The target is a VRR-NUC domain-containing protein from Bacillota.

Target sequence: MRESTLERRLEREVRRLGGKAPKWVSPGNRGVPDRLVILPGGRTVYVELKAPGKPLQPLQRKWAKTLQELGHEVYKIDSNDDIDRFIAEVSGKAGDAR

Starting nanobody, numbered sequentially along the chain: AVQLQASGGGFVQPGGSLRLSCAASGFTSGNYTMGWFRQAPGKEREFVSAISWRGGYTYYADSVKGRFTISRDNSKNTVYLQMNSLRAEDTATYYCAASPVYITRSPTDYYWGQGTQVTVSS

Structure prediction before any mutation:
């Protein structure tokens, strides 16, 4: 599964929730999460897309930690299962024993 | 800094049960993913289970589904791993870990605690 396939699916699923998933580009700030996921109700979360099995790069891990410490949510997505779980989490539906 | 202290390991016969716990300190918010990895001698660390801190979503490796249960107590910053129907192949050092991101199984995405030994043998 290629990252670009996951990107297109993420955009589609977020649109189905009434949101937008624009790419986040921040010149001078290497390692920011790949996407802002902007959802109805004033909720924005951060998403890092990776090819399957690939870990966060060091700068990406640093940014995820910084965002988390500031009270923001960062999701790492490297599979269709991850997309399913992400959508369940942000739409309020549990994907597992909840 | 985030500090993670795992405990509850021990020696158990096949078919037995153990409950691991991991107390966390140094969190600046309640937004970490917590999980368990394990490593047998001569093998790579493998993902066992994780729980998202806020939403409480659980994730399991296929090898432990139906036998292991992860849970949390947010008020005590503690995660638990209930291990039932233990087998010899579950013998490993079990590590508690935390990650600033949700939905990751990659070991390098986690901050690591000290390990606790689980030995399953007759």
């Amino acid at each position: 599964m290629r990252e670009s396939t996951l990107e297109r699916r993420l955009e589609r699923e977020v649109r189905r929730l009434g949101g937008k998933a624009p790419k986040w580009v921040s010149p001078g700030n290497r390692g920011v999460p790949d996407r802002l996921v902007i959802l109805p109700g004033g909720r924005t979360v951060y998403v890092e897309l990776k090819a399957p099995g690939k870990p966060l790069q060091p700068l990406q891990r640093k940014w995820a930690k910084t965002l988390q410490e500031l009270g923001h949510e960062v999701y790492k997505i490297d599979s269709n299962d991850d997309i399913d779980r992400f959508i369940a989490e942000v739409s309020g539906k549990a994907g597992d024993a909840r | 800094a985030v500090q993670l202290q795992a405990s509850g390991g021990g020696f158990v016969q096949p078919g037995g049960s153990l409950r691991l716990s991991c107390a966390a300190s140094g969190f600046t918010s309640g937004n970490y993913t917590m999980g368990w990895f394990r490593q047998a001698p001569g093998k790579e660390r493998e993902f066992v289970s994780a729980i998202s801190w806020r939403g409480g979503y659980t994730y399991y490796a296929d090898s432990v589904k139906g036998r292991f249960t992860i849970s949390r107590d947010n008020s005590k910053n503690t995660v638990y791993l209930q291990m039932n129907s233990l087998r010899a192949e579950d013998t490993a050092t079990y590590y508690c870990a935390a990650s600033p991101v949700y939905i990751t199984r990659s070991p390098t995405d986690y901050y690591w605690g000290q390990g606790t030994q689980v030995t399953v043998s007759s």

All structures and binding outcomes described here were predicted by computation, and none was measured.

The first design paired N31Y with Y32E in the binder's CDR1. Asn31 had hydrogen-bonded to the backbone of target His72 and rested against Glu73, while Tyr32 lay on target Gln68. Once these mutations were made, the predicted interaction was undermined, and the starting design remained the incumbent. The variant could not be placed reliably on the target, and neither mutation could be blamed separately.

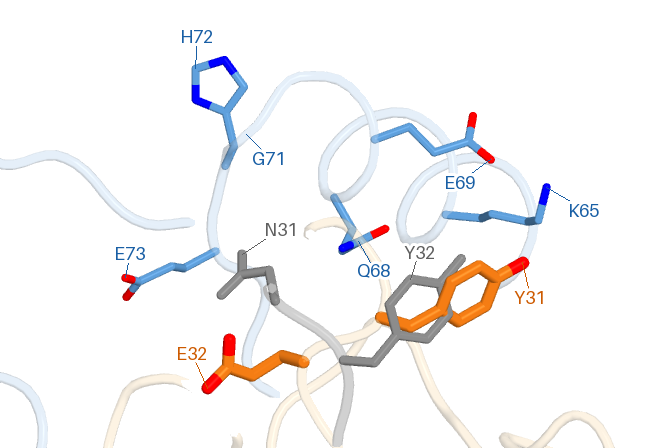
N31Y and Y32E laid onto the earlier pose near target Gln68, His72 and Glu73, with old side chains gray, new ones orange and target residues blue. In every panel, a dashed line is a polar contact in that particular model; the description keeps to bonds found in a majority of the models.

Y110I replaced a CDR3 tyrosine that only grazed target Arg61. Compared with the incumbent, it produced looser predicted binding, with no dependable pose. So faint a contact did not explain the loss; perhaps the ring supported the binder's own loop.

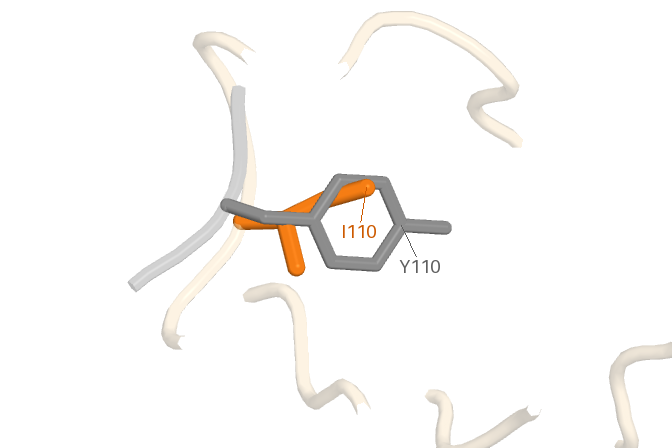
Y110I, with no target residue near enough to draw.

S52R lengthened a CDR2 serine that scarcely reached target Glu89. In the model, it appeared to leave the binder better at binding, and this design became the incumbent. Arg52 formed salt bridges with target Glu73 and Glu89 and a hydrogen bond to Tyr75. These gains probably outweighed the like charge of nearby target Arg43 and the loss of binder Arg54's bridge to Glu73.

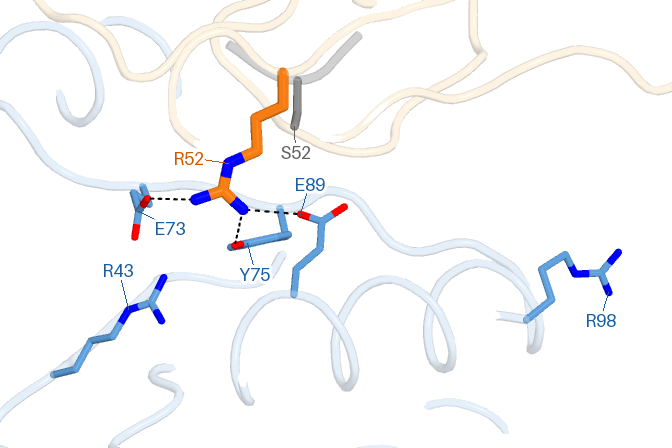
S52R among target Arg43, Glu73, Tyr75 and Glu89.

The next design combined P100D and Y110E. Binder Pro100 had sat against Ala64, Lys65 and Gln68 on a target helix, and Tyr110 had brushed target Arg61. The prediction was a binder likely far looser than the incumbent. No trustworthy pose emerged, so contacts offered no explanation, and either new carboxylate could have been responsible.

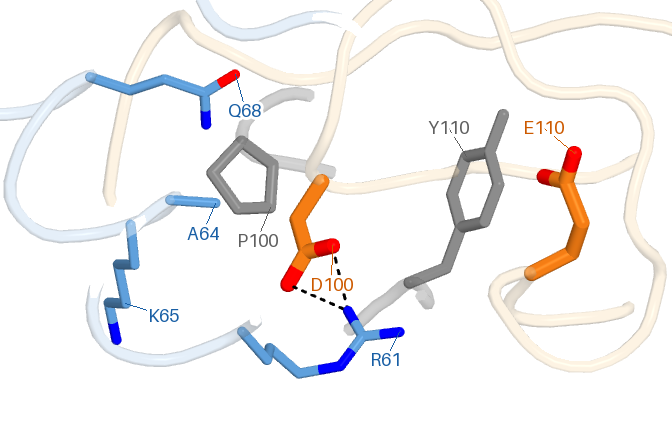
P100D and Y110E with target Arg61, Ala64, Lys65 and Gln68.

P100Y put an aromatic ring in place of the same proline, which lay on target Ala64, Lys65 and Gln68. With it, the computed affinity stayed about where it was, and the incumbent was retained. Tyr100 covered the same helical residues, while neighbouring contacts were both gained and lost. The site apparently had room for a larger side chain.

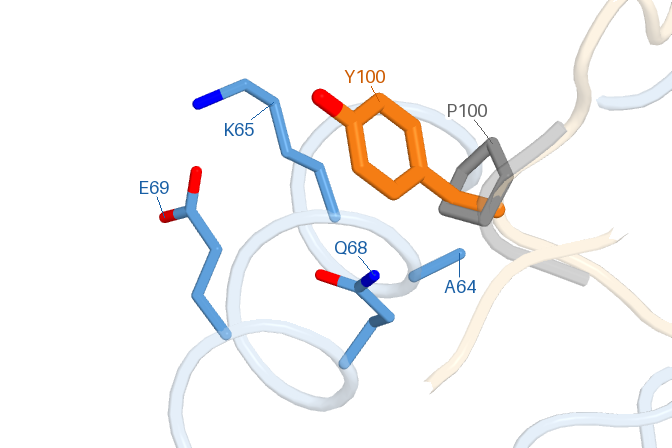
P100Y beside target Ala64, Lys65, Gln68 and Glu69.

Y102D altered a binder residue whose backbone paired with target Val74 and Lys76, and whose side chain lay against Glu73 and Tyr75 and hydrogen-bonded to Glu73. As a variant of the incumbent, it was a weaker binder in the prediction. Asp102 kept the backbone pairing and touched Tyr75, but brought negative charge close to Glu73. Repulsion and the missing ring were the likely costs.

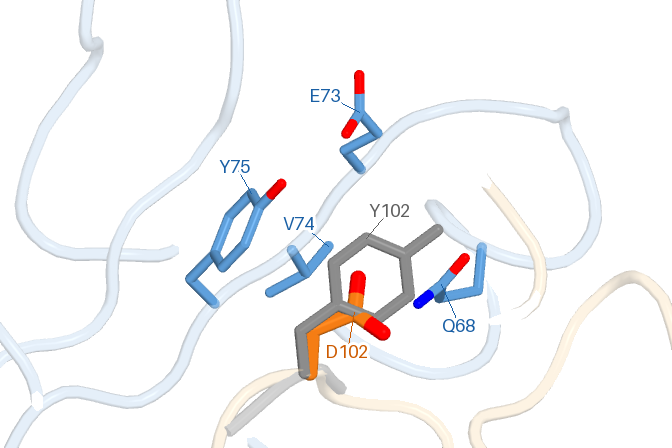
Y102D with target Glu73, Val74 and Tyr75.

I103N made a polar residue of the binder isoleucine nestled among target Tyr75, Asp82, Arg85, Phe86 and Glu89. Once it was made, the modelled interaction was roughly preserved, and the incumbent stayed. Asn103 only skimmed that pocket, although binder Ser106 and Asp109 gained contact with target Pro55. Those gains may have compensated, or isoleucine may have contributed little.

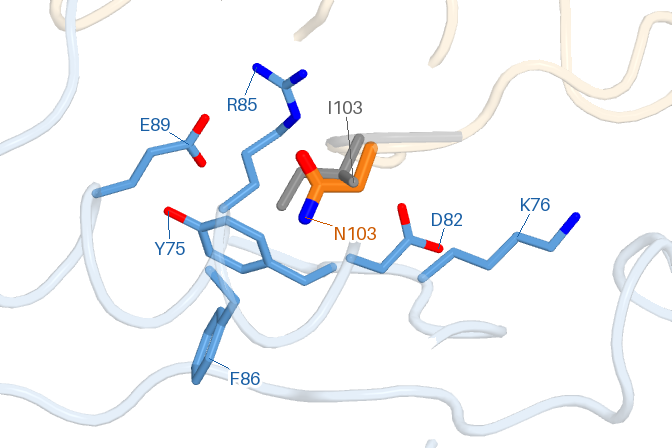
I103N among target Tyr75, Asp82, Arg85 and Phe86.

F27Q and I103T came together. Binder Phe27 had made glancing contact with target Gln68, and Ile103 occupied the pocket by target Tyr75 and Phe86. Against the incumbent, the pair produced looser predicted binding. Gln27 met target Glu69, while Thr103 kept Tyr75 and hydrogen-bonded to the backbone of target Lys76. Binder Thr28 lost its bond to the Glu69 backbone. The cost could have arisen at either site.

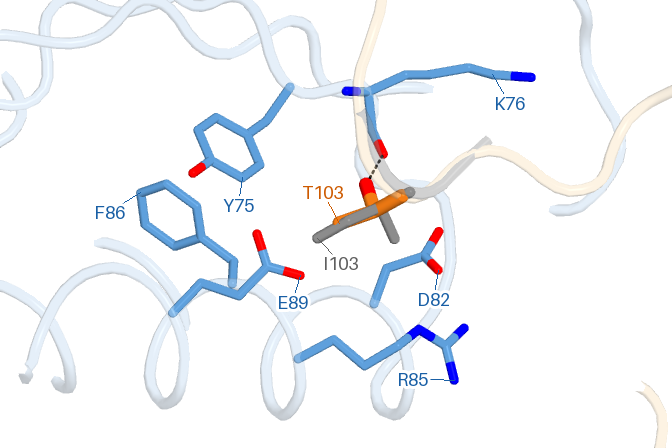
I103T with target Tyr75, Lys76, Arg85 and Phe86.

Y110R placed a positive charge where the binder's tyrosine had lightly touched target Arg61. In the model, it appeared to leave the binder far worse at binding, without a credible pose. Charge repulsion could not also account for the isoleucine result, so a structural role for the tyrosine seemed the better inference.

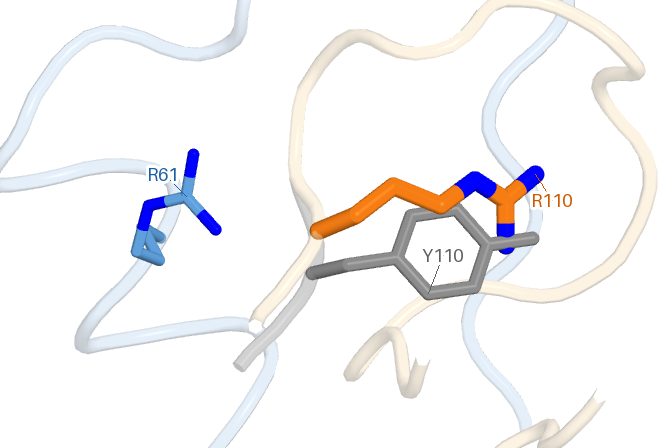
Y110R near target Arg61.

D109Q neutralized a binder aspartate that formed a salt bridge with target Lys76, leaned on Leu56 and hydrogen-bonded to its backbone. The computed verdict was a binder likely much looser than the incumbent. No pose could be assigned with confidence, but the short, charged side chain had plausibly anchored this end of CDR3 in a way glutamine could not.

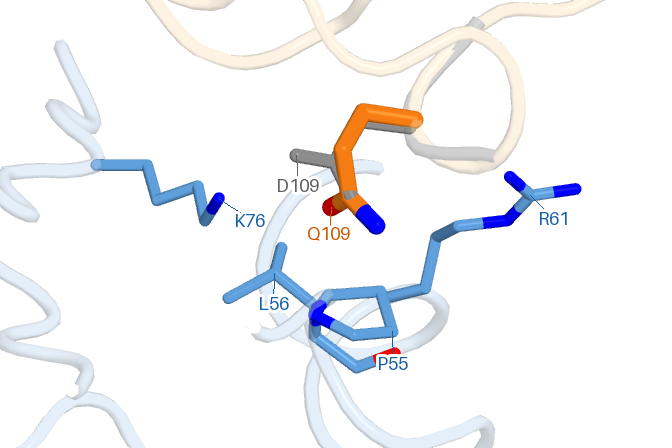
D109Q with target Pro55, Leu56, Arg61 and Lys76.

Another design joined P100Y to I103L, changing the binder proline on target Ala64, Lys65 and Gln68 and the isoleucine in the pocket by target Tyr75. With both, predicted affinity rose sharply, and they joined Arg52 in the incumbent. Tyr100 lay on Lys65 and Gln68, and Leu103 on target Tyr75, Asp82, Arg85 and Phe86. Because P100Y alone had been neutral, leucine appeared decisive, possibly in cooperation with the tyrosine. Its different branching may have fitted better, although the similar contacts did not explain so large a gain.

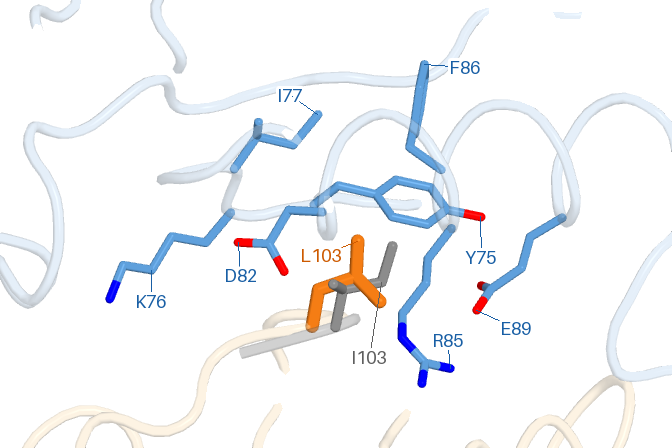
I103L among target Tyr75, Asp82, Arg85 and Phe86.

R52M removed the charge from the binder residue that bridged target Glu73 and Glu89 and hydrogen-bonded to Tyr75. This variant of the incumbent was predicted to be a much weaker binder. Met52 still reached Tyr75 and Glu89, but the salt bridges were gone. Together with the serine comparison, this suggested that length alone was insufficient and that charge mattered.

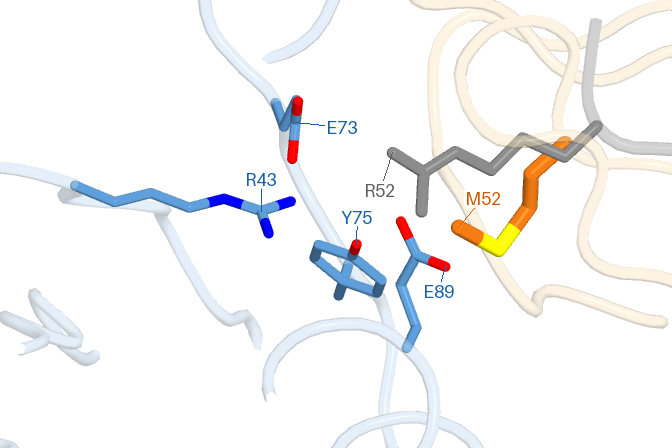
R52M with target Arg43, Glu73, Tyr75 and Glu89.

N31Y was then made alone. Binder Asn31 now touched target Gln68 and hydrogen-bonded to the backbones of Gly71 and His72. After the mutation, the predicted interaction was about as strong as in the incumbent, which kept its asparagine. Tyr31 lay against target Gln68, Gly71 and Glu73, apparently trading hydrogen bonds for packing. This cast suspicion on Y32E in the first design, although the background had since changed.

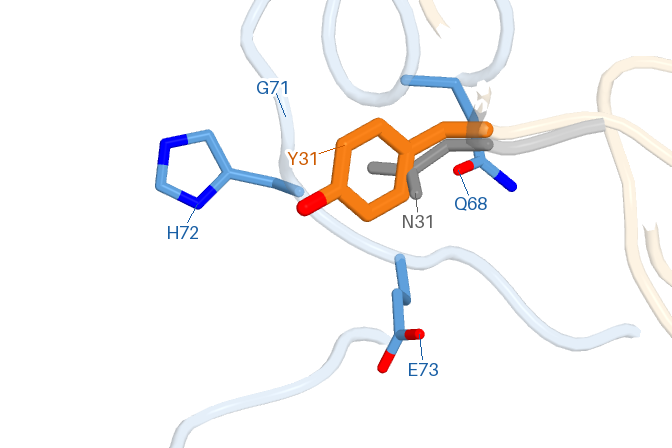
N31Y beside target Gln68, Gly71, His72 and Glu73.

G56H added a side chain to a CDR2 glycine in marginal contact with target Gly95. In the model, the binder appeared worse at binding. His56 engaged Gly95 no more closely, and neighbouring Tyr57 lost its hydrogen bond to the backbone of target Glu89. The loop may have relied on glycine's backbone freedom.

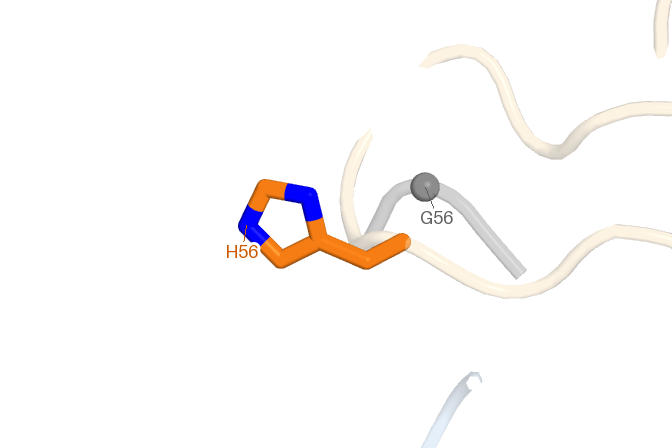
G56H, with no target residue within drawing range.

L103N exchanged the binder leucine seated against target Tyr75, Asp82, Arg85 and Phe86 for a polar residue of similar size. The result was a binder predicted to be far looser than the incumbent. Asn103 made only fringe contacts, and binder Arg105 lost its salt bridge to target Asp78. Asparagine had earlier matched isoleucine, so the pocket seemed to reward leucine's particular shape more than hydrophobicity in general.

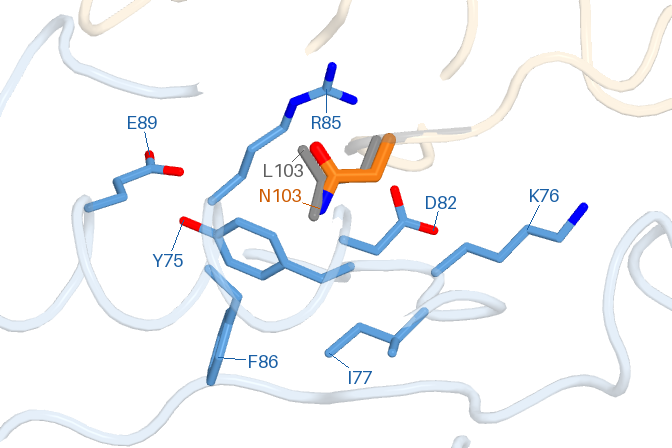
L103N among target Tyr75, Lys76, Asp82 and Phe86.

T108E changed a CDR3 threonine lying just within reach of target Pro55 and Arg61. With it, the computed affinity rose, and the mutation was kept. Glu108 rested on Pro55 and hydrogen-bonded through its own backbone to Arg61. Closer packing and general attraction to this basic region may have helped, though Glu108 showed no salt bridge.

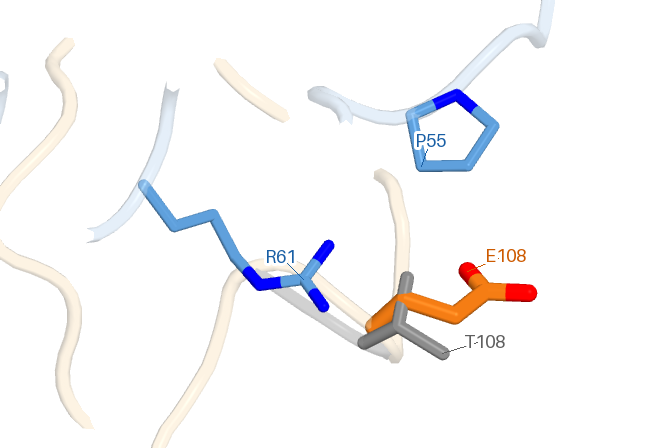
T108E next to target Pro55 and Arg61.

The best design overall carried S52R, P100Y, I103L and T108E. It was predicted to bind far better than the starting nanobody, and its interface was modelled with confidence.

Final sequence: AVQLQASGGGFVQPGGSLRLSCAASGFTSGNYTMGWFRQAPGKEREFVSAIRWRGGYTYYADSVKGRFTISRDNSKNTVYLQMNSLRAEDTATYYCAASYVYLTRSPEDYYWGQGTQVTVSS

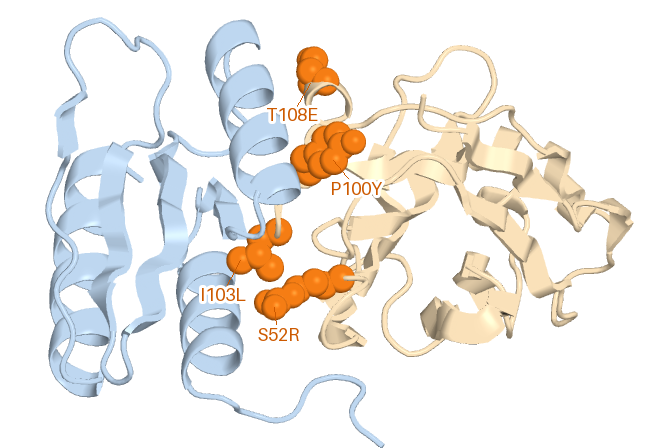
The whole final complex, with the target pale blue, the binder pale orange and side chains that differ from the start as orange spheres.

The predictions favored a binder whose CDR3 carried most of the interface. Tyr102 paired its backbone with the target strand at Val74 and Lys76 and laid its ring on Glu73 and Tyr75. Position 103 did best with leucine, in the pocket by target Tyr75 and Phe86, accompanied by Tyr100 on the target helix. Position 109 called for aspartate facing target Lys76 and Arg61, and position 108 preferred glutamate to threonine. In CDR2, position 52 needed a long, positive side chain to span target Glu73 and Glu89, whereas CDR1 position 31 accepted asparagine or tyrosine.

The predictions argued against neutralizing binder Arg52 or Asp109, placing an acid at position 102 beside target Glu73, or exchanging Leu103 for a small polar residue. They also favored keeping binder Gly56 and Tyr110, which hardly met the target but tolerated none of the replacements tried.